User: What chemical problem does this site on the periplasmic divalent cation tolerance protein from Enterobacterales pose for a nanobody?

Target: MIIILCTTPKDMSIVLNLTKTLLHHKLAACITLLQEARSFYYWGNALKEQDELQLLIKTRSSLKEAVLNTIQQLHPYKVPEFLVLPIIDGEPNYLSWMQSVLRKH

Starting nanobody: QVQLVESGGGLVQAGGSLRLSCAASGFTSGIAWMHWYRQAPGKEREWVAAIIVRNGITHYADSVKGRFTISRDNAKNTVYLQMNSLKPEDTAVYYCNVYEYVNERSLDSYWGQGTQVTVSA

Structure prediction before any mutation:
């Protein structure tokens, strides 16, 4: 099991599109939205900051590429954030629930 | 200067059609993502439809799916909303919302002034 970090513009339409598509196709078991995020980074020599929404996409490692392909199609950024974190452990009934709602391969 | 000008609103009978236009100008870094939103009196602004410019993928709110179509004209930087089978509950001010690239991983948002759509019973 993995969590995928993906930031979006501060616009609920992308959250609705991504969550509906990923959940409908059983590519994610749960998607958690963190409402207030501010990203800081250099682009060239300029410090950039922007308000964003942070998605936590909870899924299976074997679905990683299908999730990436969906995000690349639906996300308005040319290079959207896609960072994969392993779930090293969890409550067994919750992990079993995740497996039961995810696409079989 | 970035400008978004909506047009095509008006009064129409239920079951009728309207086509909204949003002309976008003054953008320098390319348009990435275009939306229509609407706001009825006393209600919060709600999202209606979106189109991603680079691949043409569209998405719609459930309340308008199958009746409304978002499209764009690349040559004119214009986005359209074709509204068919209009209902009184579609009565609202319709807003164009456009995102421009700041860089490959970020966008800035701009709003038009809106155009009124009124659907009579």
């Amino acid at each position: 099991m993995i969590i995928i970090l993906c930031t979006t513009p501060k616009d609920m339409s992308i959250v609705l599109n991504l969550t509906k598509t990923l959940l409908h196709h059983k590519l994610a078991a749960c998607i958690t939205l963190l409402q207030e995020a501010r990203s800081f980074y250099y682009w060239g020599n300029a410090l950039k900051e922007q308000d964003e929404l942070q998605l936590l996409i909870k899924t299976r490692s074997s679905l990683k590429e299908a999730v990436l392909n969906t995000i690349q199609q639906l996300h308005p950024y040319k290079v959207p954030e896609f960072l994969v974190l392993p779930i090293i452990d969890g409550e067994p009934n919750y992990l079993s629930w995740m497996q039961s709602v995810l696409r079989k391969h | 200067q970035v400008q978004l000008v909506e047009s095509g609103g008006g009064l129409v009978q239920a079951g009728g059609s309207l086509r909204l236009s949003c002309a976008a100008s003054g953008f320098t870094s390319g348009i990435a993502w275009m939306h229509w939103y609407r706001q009825a009196p006393g209600k919060e602004r709600e999202w209606v439809a979106a189109i991603i410019v680079r691949n043409g993928i569209t998405h719609y709110a459930d309340s308008v799916k199958g009746r409304f179509t978002i499209s764009r004209d690349n040559a004119k930087n214009t986005v359209y909303l074709q509204m068919n089978s209009l209902k009184p509950e579609d009565t609202a001010v319709y807003y164009c919302n456009v995102y421009e690239y700041v860089n490959e991983r970020s966008l800035d948002s701009y709003w038009g002034q809106g155009t009124q759509v009124t659907v009579s019973a």

Model: It mixes greasy side chains, charges and exposed backbone across helices, strands and loops, so a binder must cover hydrophobic patches while satisfying the polar groups between them. Every structure and outcome here comes from computation, not from an assay. Numbering is sequential along each chain, not by an antibody scheme.

User: The first step puts asparagine in place of Tyr99 and arginine in place of Tyr101 in the binder's CDR3. Tyr99 hydrogen-bonds to target Asp11, and Tyr101 packs against Lys78. What happens?

Model: Computed binding drops sharply, and no reliable pose emerges. Asparagine may be too short for Asp11, and arginine may repel Lys78.

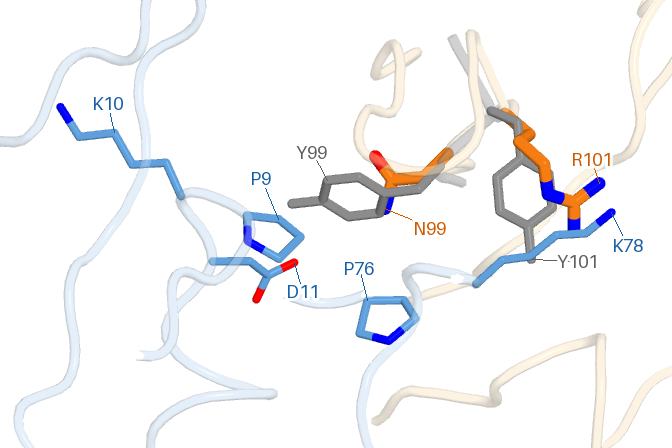
Asn99 and Arg101 near target Asp11 and Lys78, with old side chains gray, new ones orange and target residues blue. Only one of the repeated predictions is pictured each time, with dashes for its possible hydrogen bonds; the text goes by what most predictions agree on, which may be fewer bonds.

User: What about glutamine in place of CDR2's Ile52, which rests on target Leu74?

Model: It is a much poorer predicted binder. Gln52 keeps that contact and adds a hydrogen bond to Leu74's backbone, but binder Trp33 loses target Pro9 and Asp11. This spot probably suits a hydrophobic side chain.

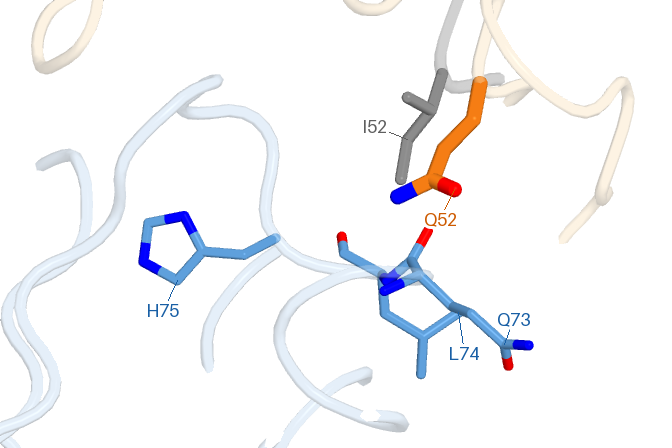
Glutamine in place of Ile52, beside target Leu74.

User: And valine in place of Ile52, phenylalanine in place of Ile57, and phenylalanine in place of Glu104? Ile57 touches target Gln73; CDR3's Glu104 lies against Trp43 and pairs backbones with Lys78 and Val79.

Model: Computed binding goes down. Val52 and Phe57 both touch Leu74, but Phe104 loses the packing on Lys78 and the backbone bond to Val79, possibly loosening the loop.

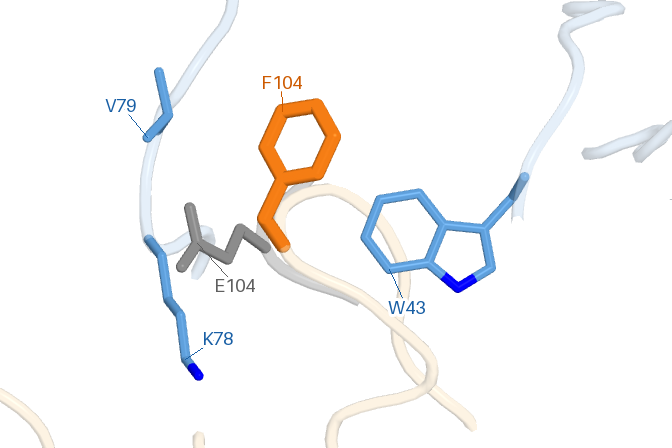
Phenylalanine in place of Glu104, near target Trp43, Lys78 and Val79.

User: Next come lysine in place of Arg54, threonine in place of Ile57, and histidine in place of Tyr99. CDR2's Arg54 hydrogen-bonds to the target backbone at Gln72 and His75; the others meet Gln73 and Asp11.

Model: This is a poorer predicted binder. Lys54 keeps both bonds and adds one to target Tyr77, and Thr57 hydrogen-bonds to Gln73. His99 hardly reaches Asp11, a plausible cost, though the swaps aren't separated.

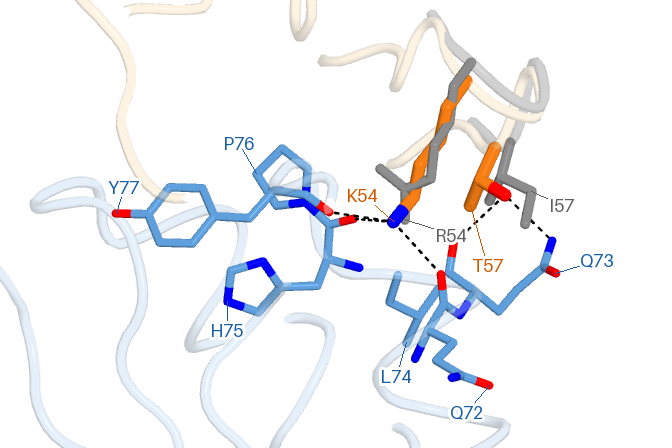
Lys54 and Thr57 along the target stretch from Gln72 to Tyr77.

User: What about leucine in place of Arg54, glutamine in place of Glu104, and glycine in place of Ser106? The first two hold the target backbone, and Ser106 hydrogen-bonds to Tyr41 and Gln50.

Model: Computed binding falls steeply, with no dependable pose. Leucine and glycine lack side-chain hydrogen bonds, and glutamine removes a charge near target Lys78; any could matter.

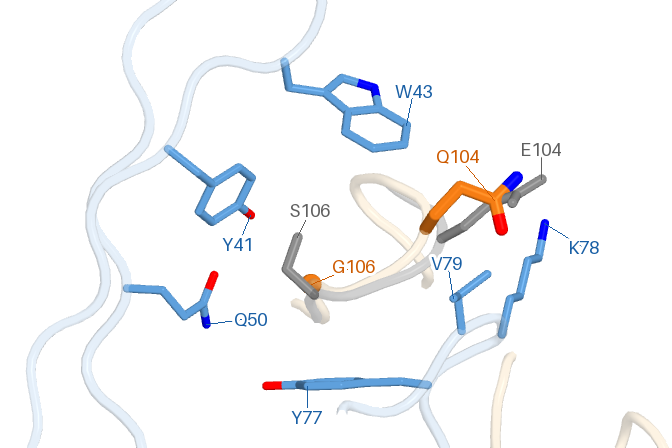
Gln104 and Gly106 near target Tyr41, Trp43, Gln50 and Lys78.

User: And leucine in place of Ile57, glycine in place of Arg105, and valine in place of Ser106? Ile57 meets target Gln73, Arg105 packs on Tyr41 and salt-bridges Glu52, and Ser106 bonds to Tyr41 and Gln50.

Model: The result is a far poorer predicted binder that cannot be placed with confidence. Stripping neighboring polar side chains from CDR3 may undo its hold on the target's strands.

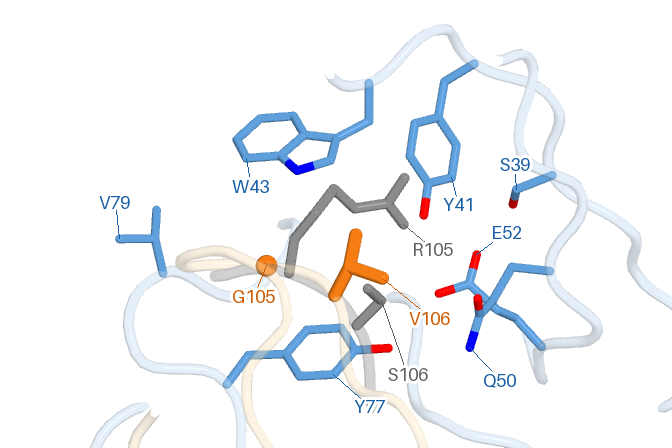
Gly105 and Val106 near target Tyr41, Gln50 and Glu52.

User: How does tyrosine in place of CDR2's His59 fare? The histidine hydrogen-bonds to target Asn17.

Model: Computed binding goes up, making this the best design so far. Tyr59 gives up that bond but packs against both Ser13 and Asn17, so the larger ring probably covers this helix better.

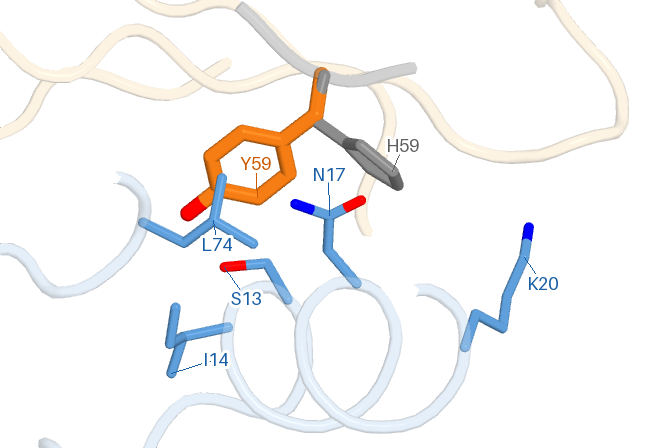
Tyrosine in place of His59, near target Ser13 and Asn17.

User: Building on that, what about threonine in place of Asn55 and glutamine in place of Ile57? Asn55 bonds to target Gln73's backbone, and Ile57 now touches Gln73 and Leu74.

Model: It is a better predicted binder, and both swaps carry forward. Thr55 keeps the bond and adds packing on Gln73, while Gln57 touches Leu74. Binder Ile52, Arg54 and Tyr59 gain contacts too, suggesting that CDR2 settles more snugly.

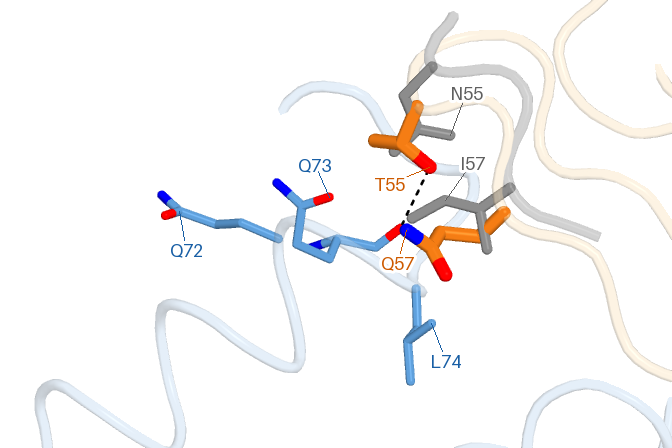
Thr55 and Gln57 beside target Gln73 and Leu74.

User: And glutamine in place of CDR1's Trp33, which covers target Pro9, Asp11, Ile14 and Pro76?

Model: Computed binding holds about level, so the swap isn't kept. Gln33 touches only Pro76, suggesting that the big ring contributes less than its reach implies.

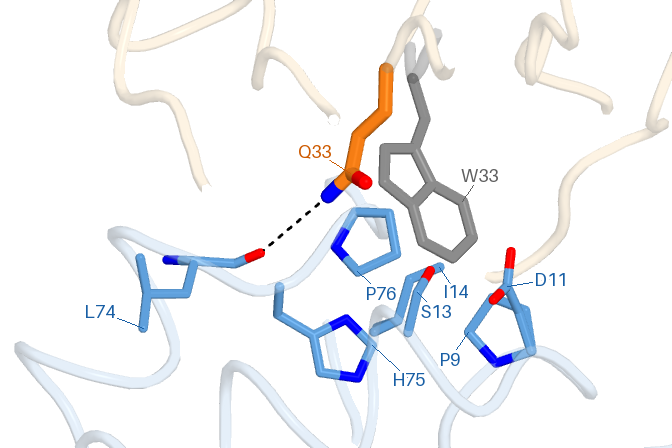
Glutamine in place of Trp33, near target Pro9, Asp11, Ile14 and Pro76.

User: What about isoleucine in place of Gln57, which touches target Leu74, and aspartate in place of Glu104, which meets Trp43, Lys78 and Val79?

Model: Predicted binding is essentially unchanged, and the best design so far stands. Ile57 regains Gln73, while Asp104 keeps glutamate's contacts and adds a salt bridge to Lys78. Either acid seems to fit.

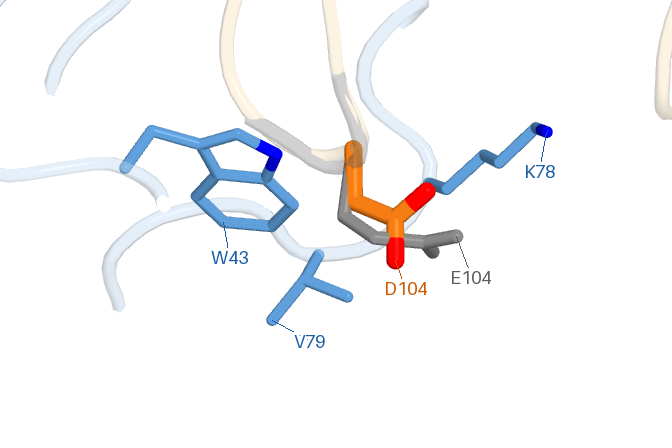
Aspartate in place of Glu104, near target Trp43, Lys78 and Val79.

User: Another step puts glycine in place of Glu104 and tryptophan in place of Arg105. Glu104 sits against target Trp43, Lys78 and Val79; Arg105 engages Tyr41, Gln50 and Glu52.

Model: Computed binding goes far down. Gly104 retains only its backbone bonds. Trp105 packs on Tyr41, Trp43 and Val79 but loses Gln50 and the Glu52 salt bridge. Aromatic bulk apparently cannot make up for these combined losses.

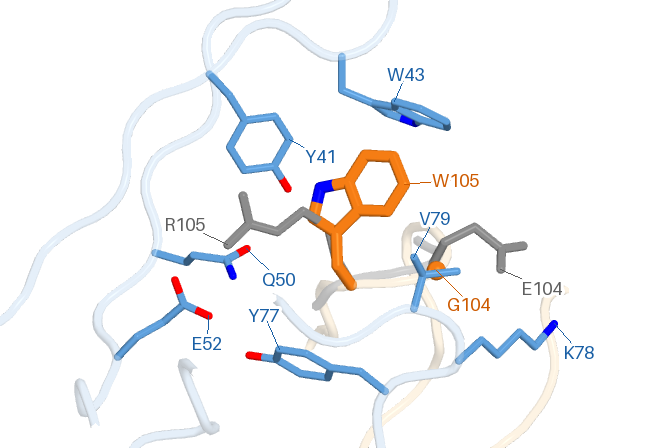
Gly104 and Trp105 near target Tyr41, Trp43, Glu52 and Val79.

User: And serine in place of Glu104, at that same target patch, with tyrosine in place of Leu107, which rests on Pro76 and Tyr77?

Model: That makes a much poorer predicted binder. Ser104 only grazes the target and loses the backbone pairing. Tyr107 leaves Pro76 for Pro9 and Lys10, and binder Tyr37 loses its bond to target Asp11, so the interface seems to shift.

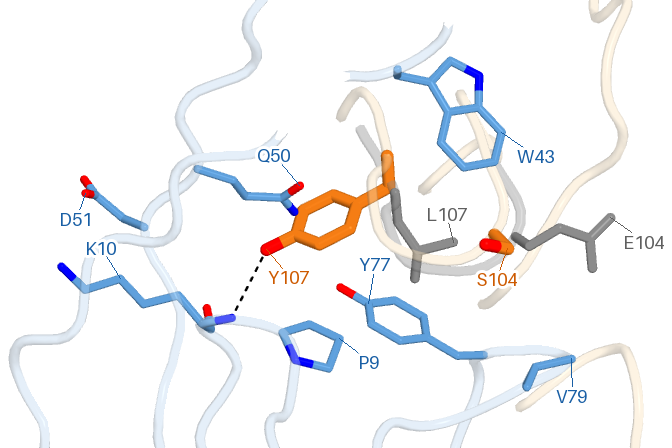
Ser104 and Tyr107 near target Pro9, Lys10, Trp43 and Tyr77.

User: What about glutamine in place of Trp33, asparagine in place of Thr55, and aspartate in place of Glu104? The old residues meet the target around Pro76, Gln73 and Lys78, respectively.

Model: Computed binding rises, and this becomes the best design so far. Gln33 packs on Pro76 and now hydrogen-bonds to Leu74's backbone, Asn55 keeps the Gln73 bond, and Asp104 preserves the backbone pairing. Binder Tyr99 also reaches target Ile14. Gln33 and Asp104 each appeared in steps without a gain, so the benefit may depend on the combination.

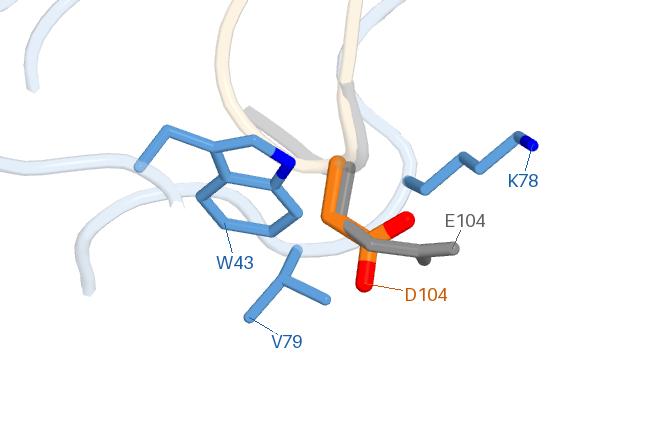
Aspartate in place of Glu104, beside target Trp43, Lys78 and Val79.

User: From there, how about lysine in place of Tyr101 and glutamate in place of Asp104? Both old residues touch target Lys78.

Model: Computed binding plunges, leaving no trustworthy pose. Glutamate served in earlier designs, so suspicion falls on Lys101, which, like arginine before it, replaces a ring with a positive charge beside Lys78.

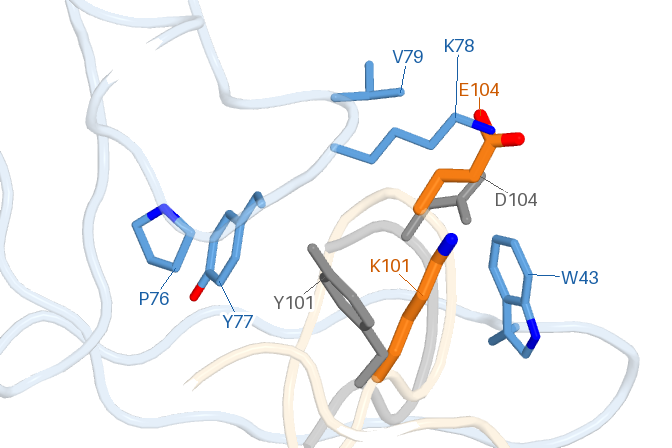
Lys101 and Glu104 near target Trp43 and Lys78.

User: And alanine in place of Arg54, serine in place of Asn55, and aspartate in place of Leu107? The first two bond to the target backbone at Gln72, Gln73 and His75; Leu107 covers Pro76 and Tyr77.

Model: This is a far poorer predicted binder, with no convincing pose. Shorter side chains may miss the backbone, and aspartate would put charge against a hydrophobic patch.

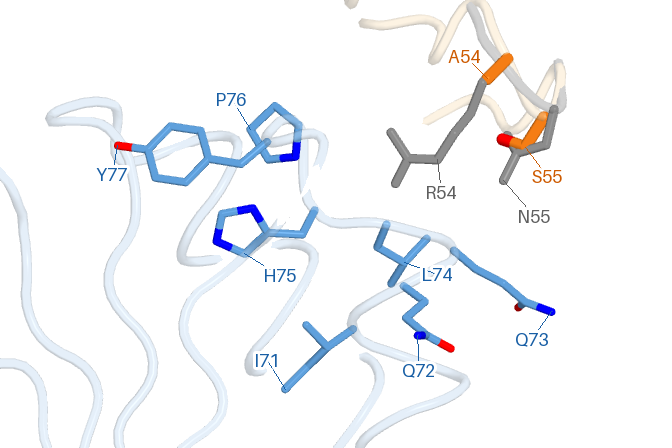
Ala54 and Ser55 near target Gln72, Gln73 and His75, with the variant laid onto the earlier design's pose.

User: What about phenylalanine in place of Ser106, which now only brushes target Tyr41, Gln50 and Tyr77?

Model: Computed binding goes down sharply. Phe106 packs on Tyr41, Gln50 and Glu52, but binder Asn103 and Arg105 lose Tyr41, and Arg105 also loses Gln50. The ring probably displaces its neighbors.

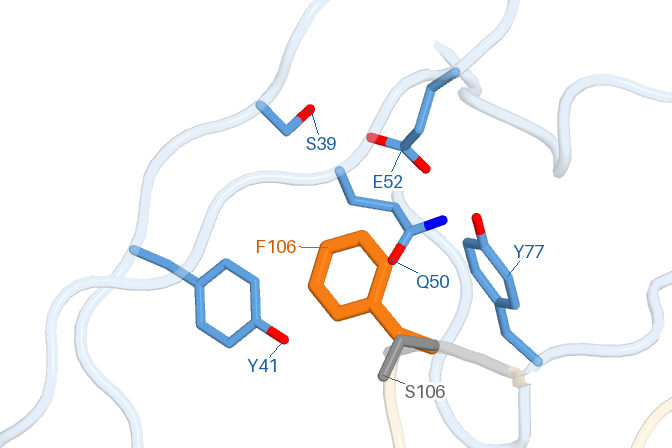
Phenylalanine in place of Ser106, near target Tyr41, Gln50 and Glu52.

User: Which design comes out best overall?

Model: The one carrying Gln33, Gln57, Tyr59 and Asp104, with Asn55 restored. It is a far better predicted binder than the start, with a confidently modelled interface.

Final nanobody: QVQLVESGGGLVQAGGSLRLSCAASGFTSGIAQMHWYRQAPGKEREWVAAIIVRNGQTYYADSVKGRFTISRDNAKNTVYLQMNSLKPEDTAVYYCNVYEYVNDRSLDSYWGQGTQVTVSA

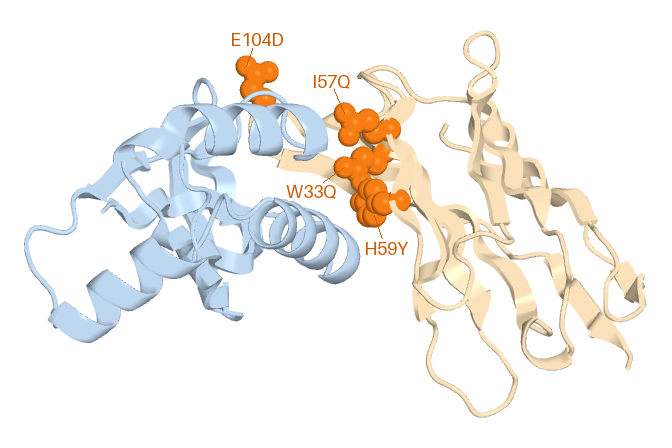
The whole final complex, with the target pale blue, the binder pale orange and side chains that differ from the start as orange spheres.

User: So what does this target want from a binder?

Model: The predictions favor hydrophobic Ile52 against target Leu74, Tyr59 against the helix at Ser13 and Asn17, and a small serine at binder position 106. Single swaps support these three.

With less certainty, they favor binder Tyr37 and Tyr99 bonding to target Asp11, Arg54 and Asn55 donating hydrogen bonds to its backbone, and Leu107 covering Pro76 and Tyr77. They also favor Tyr101 and an acid at 104 beside target Lys78, with backbone pairing intact, and Arg105 against Tyr41. Binder positions 33 and 57 are more forgiving.

They disfavor glutamine at 52, bulk at 106 and, judging from combined swaps, positive charge at 101 or stripping CDR3 of its charged side chains.